# Side-chain changes in a minibinder against an Mrr domain protein

The starting design was a 92-residue helical minibinder, modelled against a type IV restriction endonuclease Mrr domain-containing protein from Methanosarcinales.

Target sequence: MYNTKLEKYLKDNIEFDLVGTDDNTAYIFEIKWRNKKTSYKDINNLVQKISNSEFRTQKKRVIFISKSGYTQSALESAGQHEVELLNRHMKKVTIQDS

Starting design: MKKLSPKEIKEMLAEIFSSDDPNPAALAEALESLAEVVKDKPEFSKGLRIIAKELRKEAKKKKKKNKKKRRLFLFAIAFALFVLIIVGDFSQ

Backbone model:
Amino acid sequence: MYNTKLEKYLKDNIEFDLVGTDDNTAYIFEIKWRNKKTSYKDINNLVQKISNSEFRTQKKRVIFISKSGYTQSALESAGQHEVELLNRHMKKVTIQDS
Amino acid sequence: MKKLSPKEIKEMLAEIFSSDDPNPAALAEALESLAEVVKDKPEFSKGLRIIAKELRKEAKKKKKKNKKKRRLFLFAIAFALFVLIIVGDFSQ
């Protein structure tokens, strides 16, 4: 059984806030609820965790949510790695605006 | 009948997430509203109501003791977002 929980995922020191599955697609969530902007290091860390996980070759959507926004380098890294970014208003953020 | 739209529920989540302090009661209300919207999908509706019950239990506690409350709060937000994405109302 691949993953039957909709709770915190933890395996081999790899942790995600939520992993959900629908129609063979994994939805991987990472949430930063803090007063510091999400940097490219945070994005790259998530990408690295996924590449070392059972999800590396699976069809997936990677969704990052940050209360305090993203640095420009975070926006660029997310675009390169197909990480969807949400802001505090639960709205999608792109490299073009914020 | 007071049936909130998925857009209205997303706005509730945004307000809750924008706060500096957890508000488990408000989040529970949002999850209960979403559970009603997706009542035709028992796997989602039941899960949402279970989490809302745990959030309301945490809301009654006067002392913040541990990071478990924060972890439940963030998990509940992620779960609600997942459900909103699956039902197709999360386009921004």

The binder laid its first and fourth helices across the target's strands and neighboring loops. Around the first helix, its residues met the target's Trp33, Lys67 and the loop from Arg88 to Met90. The fourth helix ran from the target's Trp33 over Ile31, Leu18, Phe29 and Tyr27, and the binder's tail reached the target's Leu86 and Lys92.

All structures here, and all verdicts on whether binding rose, fell or held, came from computation rather than experiment. Each mutant was built on and compared with the reference, the best design up to that point.

1. With Asp20Glu, the binder was predicted to grip the target about as well as before. Its loop residue Asp20 had formed a salt bridge with the target's Lys67, which the longer glutamate only grazed. That bridge seemed dispensable, and the starting design remained the reference.

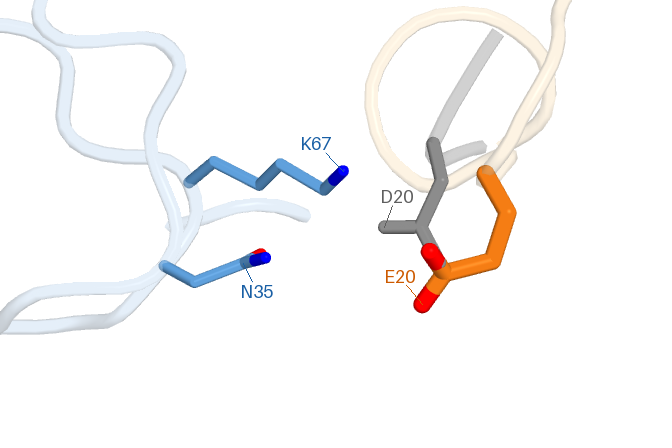
Asp20Glu beside the target's Asn35 and Lys67, with the old side chain in gray, the new one in orange and target residues in blue. Dashes in these pictures mark polar contacts in a single prediction; some don't hold up in repeat predictions, and the text doesn't count them.

2. Ile85Gly was evaluated next, and the computed call was strongly unfavorable. In the fourth helix, isoleucine had covered the target's Tyr27 and Phe29, while glycine made no lasting contact. Removing the side chain probably left these rings exposed, and glycine may also have loosened the helix.

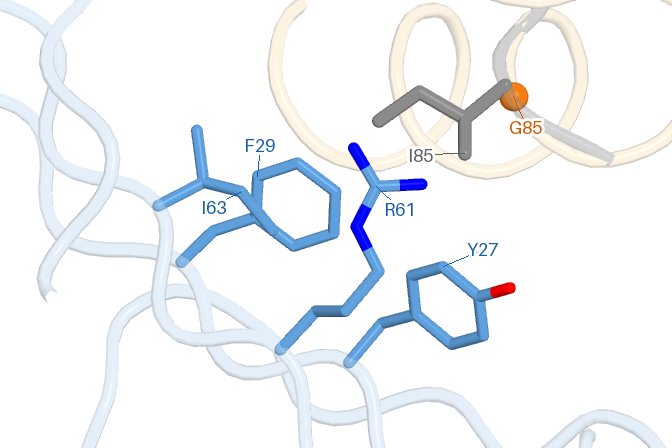
Ile85Gly with the target's Tyr27, Phe29, Arg61 and Ile63.

3. Once Asp20Asn was introduced, the predicted interaction persisted essentially unaltered. A hydrogen bond to the target's Lys67 replaced the salt bridge. Together with the glutamate result, this suggested that the position did not need a negative charge.

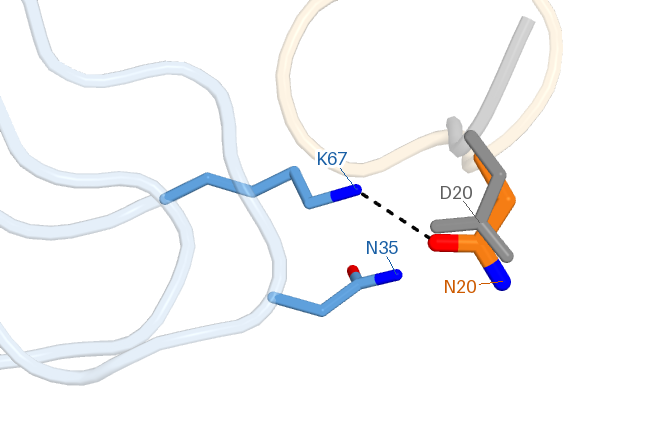
Asp20Asn with the target's Asn35 and Lys67.

4. With Ala14Arg, the modelled binder held the target less firmly. This first-helix alanine had nestled against the target's His89 and Met90. Arginine kept both, reached the target's Lys91 and hydrogen-bonded to the His89 backbone, while the binder's Lys10 lost Met90. The added contacts did not explain the decline, though a bulky cation may have been awkward in so close a spot.

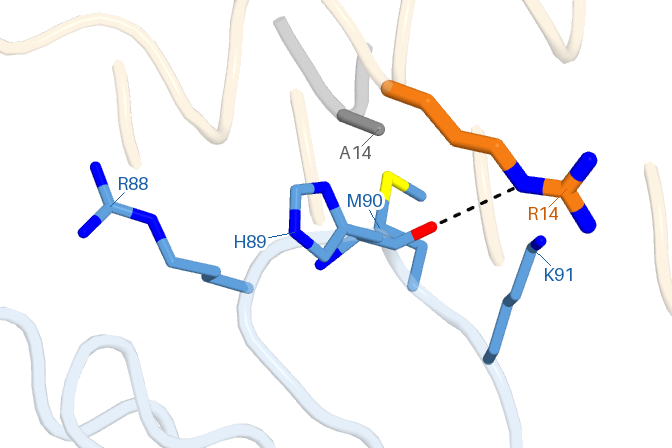
Ala14Arg with the target's Arg88, His89, Met90 and Lys91.

5. The expected effect of Phe82Ile on affinity was severely detrimental. From the fourth helix, the phenylalanine had lain against the target's Gly20, Tyr27 and Phe29. Isoleucine kept the aromatic neighbors but lost Gly20, and the binder shifted on the target. Glycine leaves room on a strand's surface, which a flat ring probably filled better than a short, branched side chain.

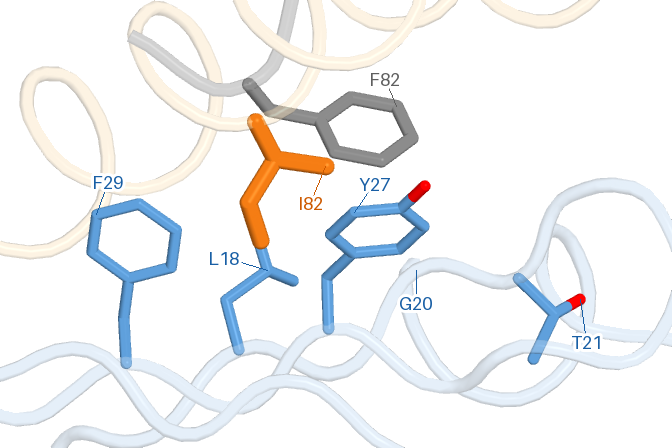
Phe82Ile with the target's Leu18, Gly20, Tyr27 and Phe29.

6. With Phe17Trp and Phe73Leu together, the binder's predicted grip was worse. Phe17, in the first helix, had sat among the target's Ile31, Trp33, Ile65, Ser66, Lys67, Arg88 and Met90. Tryptophan kept these partners and added a hydrogen bond to the Arg88 backbone, while the binder's Ser18 lost its own. In the fourth helix, Leu73 still touched the target's Trp33. The larger ring may have crowded its site, but neither change could be blamed individually.

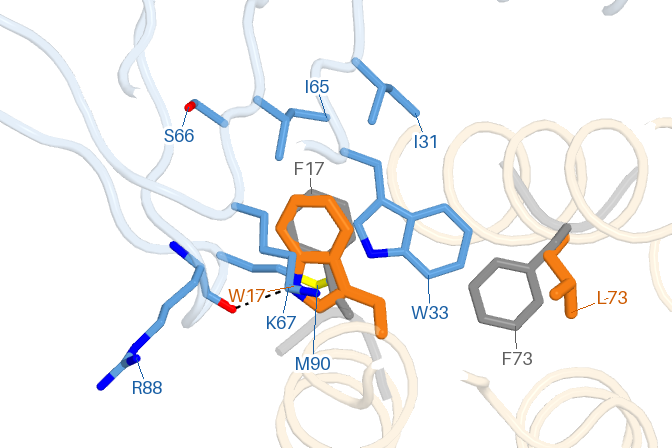
Phe17Trp and Phe73Leu with target residues including Ile31, Trp33, Ile65, Arg88 and Met90.

7. For Gln92Phe, the computed verdict on binding was neutral. The binder's last residue kept its contact with the target's Lys92 and gained Leu86, but the binder's Phe90 let go of the target's Leu86 and Met90. The tail appeared to have traded one hydrophobic contact for another.

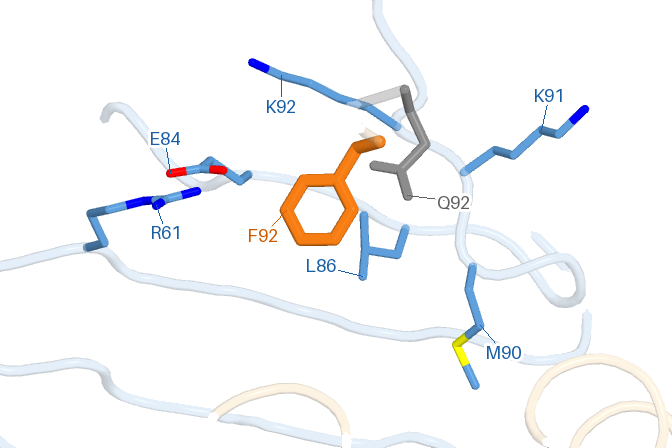
Gln92Phe with target residues including Leu86, Met90 and Lys92.

8. Once Phe17Leu was introduced alone, the predicted interaction weakened sharply. Leucine still touched the target's Trp33 and Met90 but no longer reached Ile31, Ile65, Ser66 or Lys67, and its backbone hydrogen bond moved from Trp33 to Arg88. The binder's Ser18, Asp20 and Pro22 also lost contacts. The ring had apparently both filled a pocket and positioned the adjoining loop.

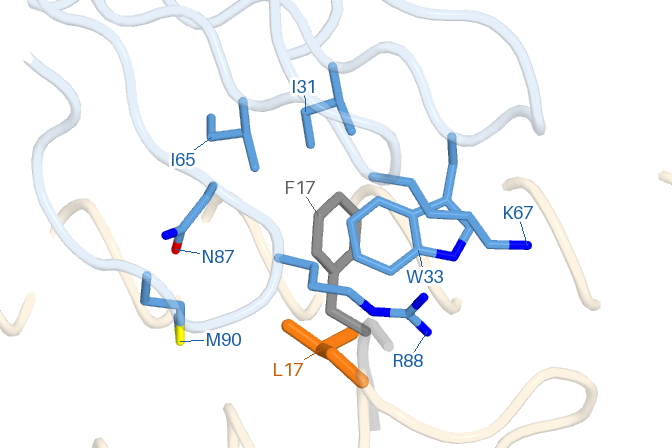
Phe17Leu with target residues including Ile31, Trp33, Ile65, Lys67 and Met90.

9. With Phe75Tyr, the modelled binder held the target about as firmly. This fourth-helix ring had rested on the target's Leu6, Glu7 and Leu18. Tyrosine kept the leucines, lost Glu7 and hydrogen-bonded to the target's Asn3, an exchange that earned it no place in the reference.

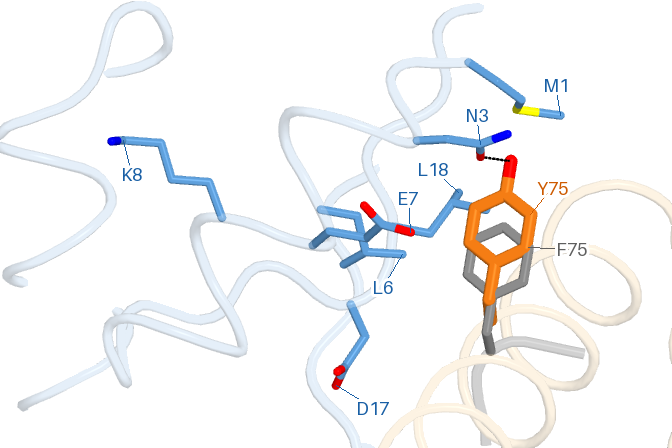
Phe75Tyr with target residues including Asn3, Leu6, Glu7 and Leu18.

10. The expected effect of Leu74Arg on affinity was beneficial. Leucine, in the fourth helix, had leaned on the target's Trp33. Arginine instead lay along the target's Ile31 and formed a salt bridge with Asp17, while the binder's Arg70 slipped off Trp33. A long aliphatic stem with a positive tip plausibly suited a hydrophobic patch bordered by an acid. This mutant became the reference.

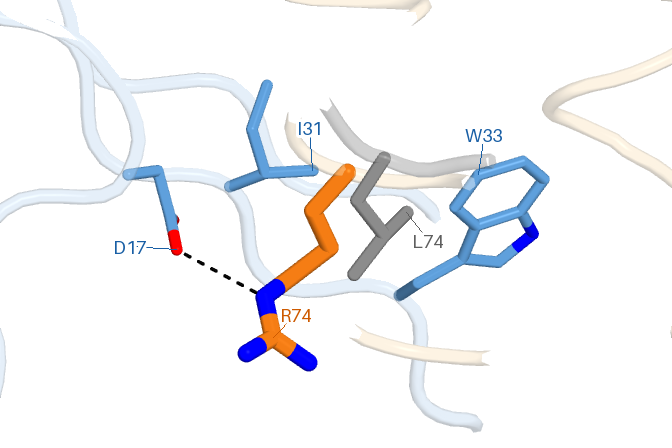
Leu74Arg with the target's Asp17, Ile31 and Trp33.

11. With Phe79Leu, the predicted grip stayed about the same. Both side chains merely brushed the target's Leu18 from the fourth helix, so the ring had probably contributed little. The reference was unchanged.

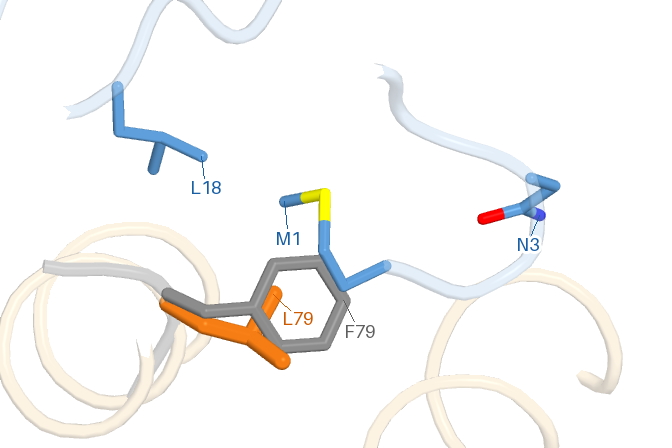
Phe79Leu with the target's Met1, Asn3 and Leu18.

12. Arg70Met and Leu81Val were evaluated together, and the computed call was favorable. Both lay in the fourth helix. Arg70 had no stable partner in the reference, whereas methionine settled against the target's Trp33. Valine kept the target's Ile65 and exchanged Met90 for Phe29, while the binder's Ile85 lost Tyr27. Better nonpolar fit at either site could have accounted for the gain, and the pair was carried forward with Arg74 as the new reference.

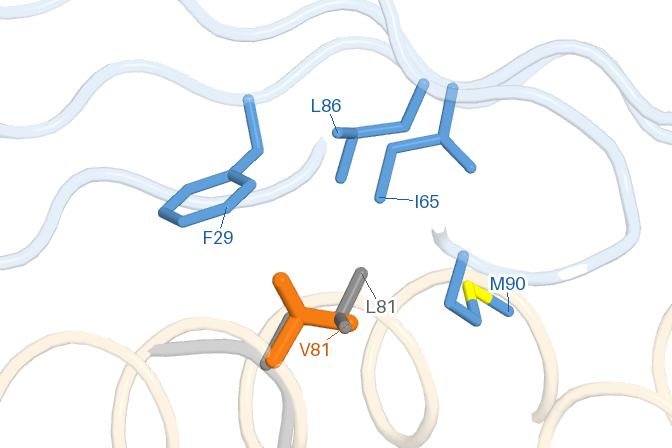
Leu81Val with the target's Phe29, Ile65, Leu86 and Met90.

13. Once Lys41Arg and Glu43Val were introduced, the predicted interaction was much as before. In a binder loop, arginine reached the target's Tyr2, where lysine had lacked a steady partner. In the third helix, a faint touch on the target's Tyr2 gave way to an equally faint one on Thr4. Both positions seemed peripheral.

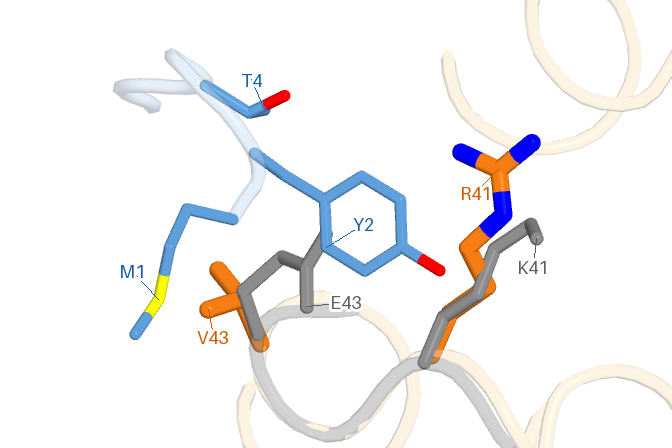
Lys41Arg and Glu43Val with the target's Met1, Tyr2 and Thr4.

14. With Phe75His, the modelled binder held the target about as firmly as the reference did. Histidine gave up the ring's contacts with the target's Leu6, Glu7 and Leu18 and hydrogen-bonded to the backbone of Asp17. The binder's Phe82 picked up Leu18, perhaps offsetting the loss.

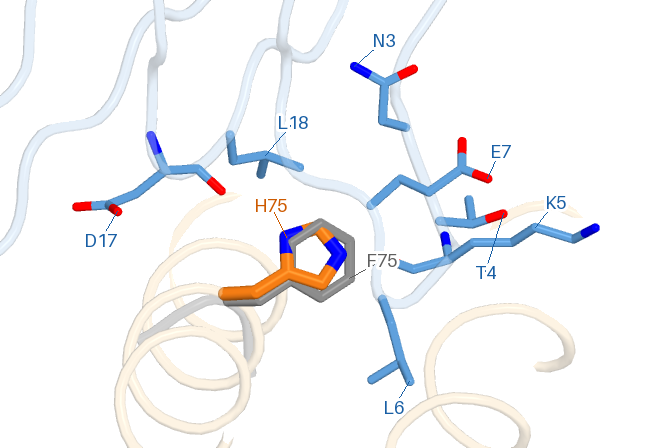
Phe75His with target residues including Leu6, Glu7, Asp17 and Leu18.

15. For Phe75Ile, no real effect on affinity was expected. Isoleucine only skimmed the target's Leu6, Asp17 and Leu18. With tyrosine and histidine also tolerated, the phenylalanine's contacts seemed to matter less than their appearance suggested.

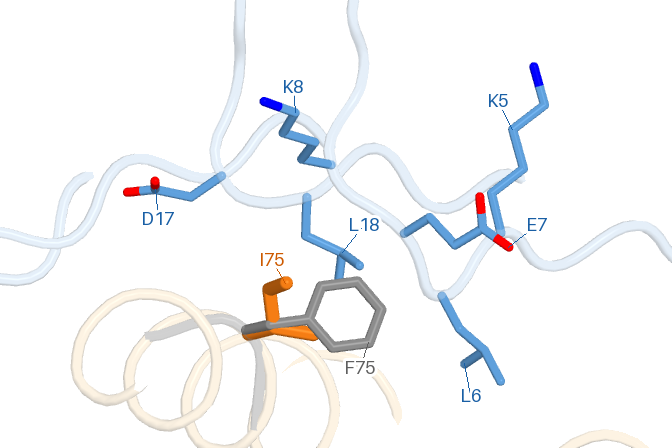
Phe75Ile with target residues including Leu6, Asp17 and Leu18.

16. With Arg74Gln and Phe75Tyr, the binder was predicted to grip the target worse. Glutamine kept the target's Ile31 but lost the salt bridge to Asp17. Tyrosine retained the phenylalanine's partners and hydrogen-bonded to the backbone of the target's Asn3. Since Phe75Tyr alone had been neutral in an earlier reference, losing the arginine was the likelier cause.

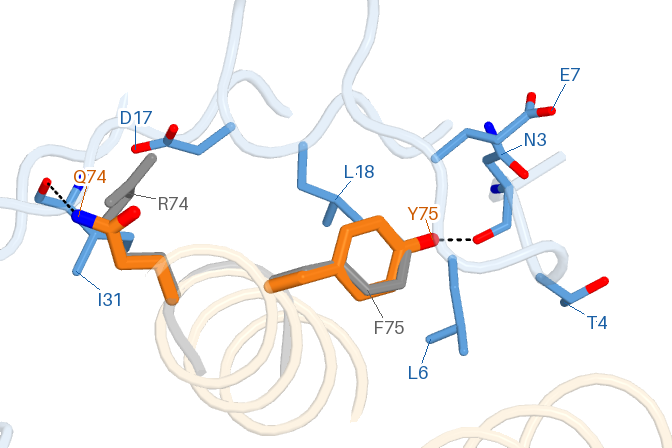
Arg74Gln and Phe75Tyr with target residues including Asn3, Leu6, Asp17 and Ile31.

17. For Pro22Glu, the computed verdict was unfavorable. Both residues touched the target's Trp33, but the surrounding loop's contacts changed. The binder's Ile16 and Ser19 lost Trp33 and its Asp20 lost Asn35, despite new hydrogen bonds to the target's Lys67 and Arg88. Proline's rigidity may have held the loop in a useful shape.

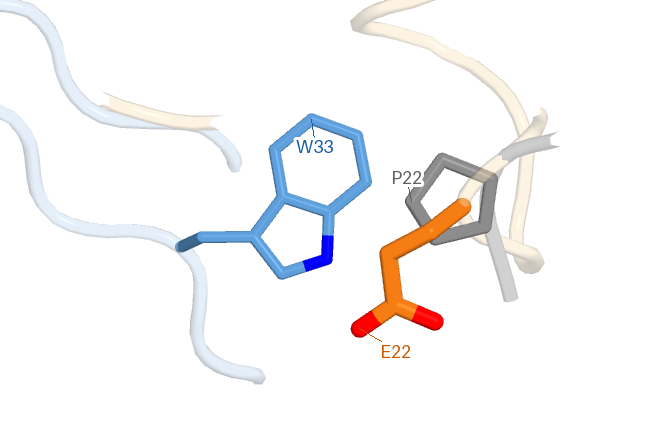
Pro22Glu with the target's Trp33.

18. Once Phe17Leu and Phe90Leu were introduced, the predicted interaction weakened. Leu17 lost most of the pocket, keeping the target's Trp33 and making a backbone hydrogen bond to Arg88. In the tail, Leu90 fell away from the target's Leu86 and Met90. The decline was consistent with Phe17Leu alone, so the part played by Phe90Leu remained unclear.

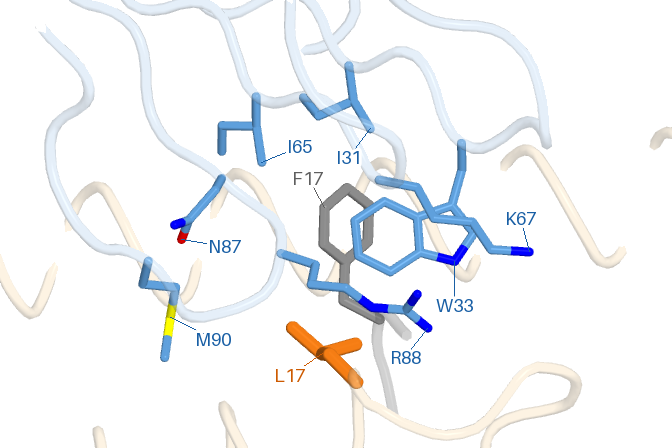
Phe17Leu with target residues including Ile31, Trp33, Ile65, Arg88 and Met90.

The best design overall was mutant 12, carrying Arg70Met, Leu74Arg and Leu81Val. It was predicted to bind better than the starting design, and its interface was modelled with confidence.

Final design: MKKLSPKEIKEMLAEIFSSDDPNPAALAEALESLAEVVKDKPEFSKGLRIIAKELRKEAKKKKKKNKKKMRLFRFAIAFAVFVLIIVGDFSQ

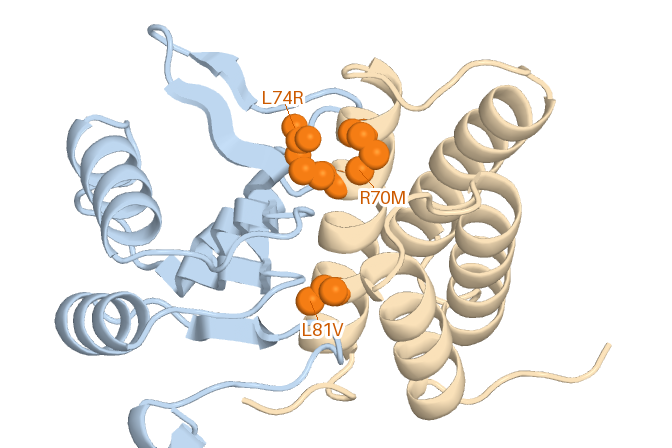
The whole final complex, with the target in pale blue, the binder in pale orange and the side chains that differ from the start as orange spheres.

Against this target, the predictions favored a hydrophobic core built on three binder positions: phenylalanine at 17 in the pocket lined by the target's Ile31, Trp33, Ile65 and Met90, phenylalanine at 82 over the target's Gly20, and a substantial nonpolar side chain such as isoleucine at 85 against the target's Phe29. They also favored arginine at binder position 74, paired with the target's Asp17, and the combination of Met70 by the target's Trp33 with Val81 by its Phe29 and Ile65.

Binder positions 20, 41, 43, 75, 79 and 92 tolerated the changes tried, with no clear predicted gain. The predictions argued against shrinking the side chains at 17, 82 or 85, replacing the small Ala14 with arginine, or giving up Pro22 for glutamate, even where the replacement brought new hydrogen bonds.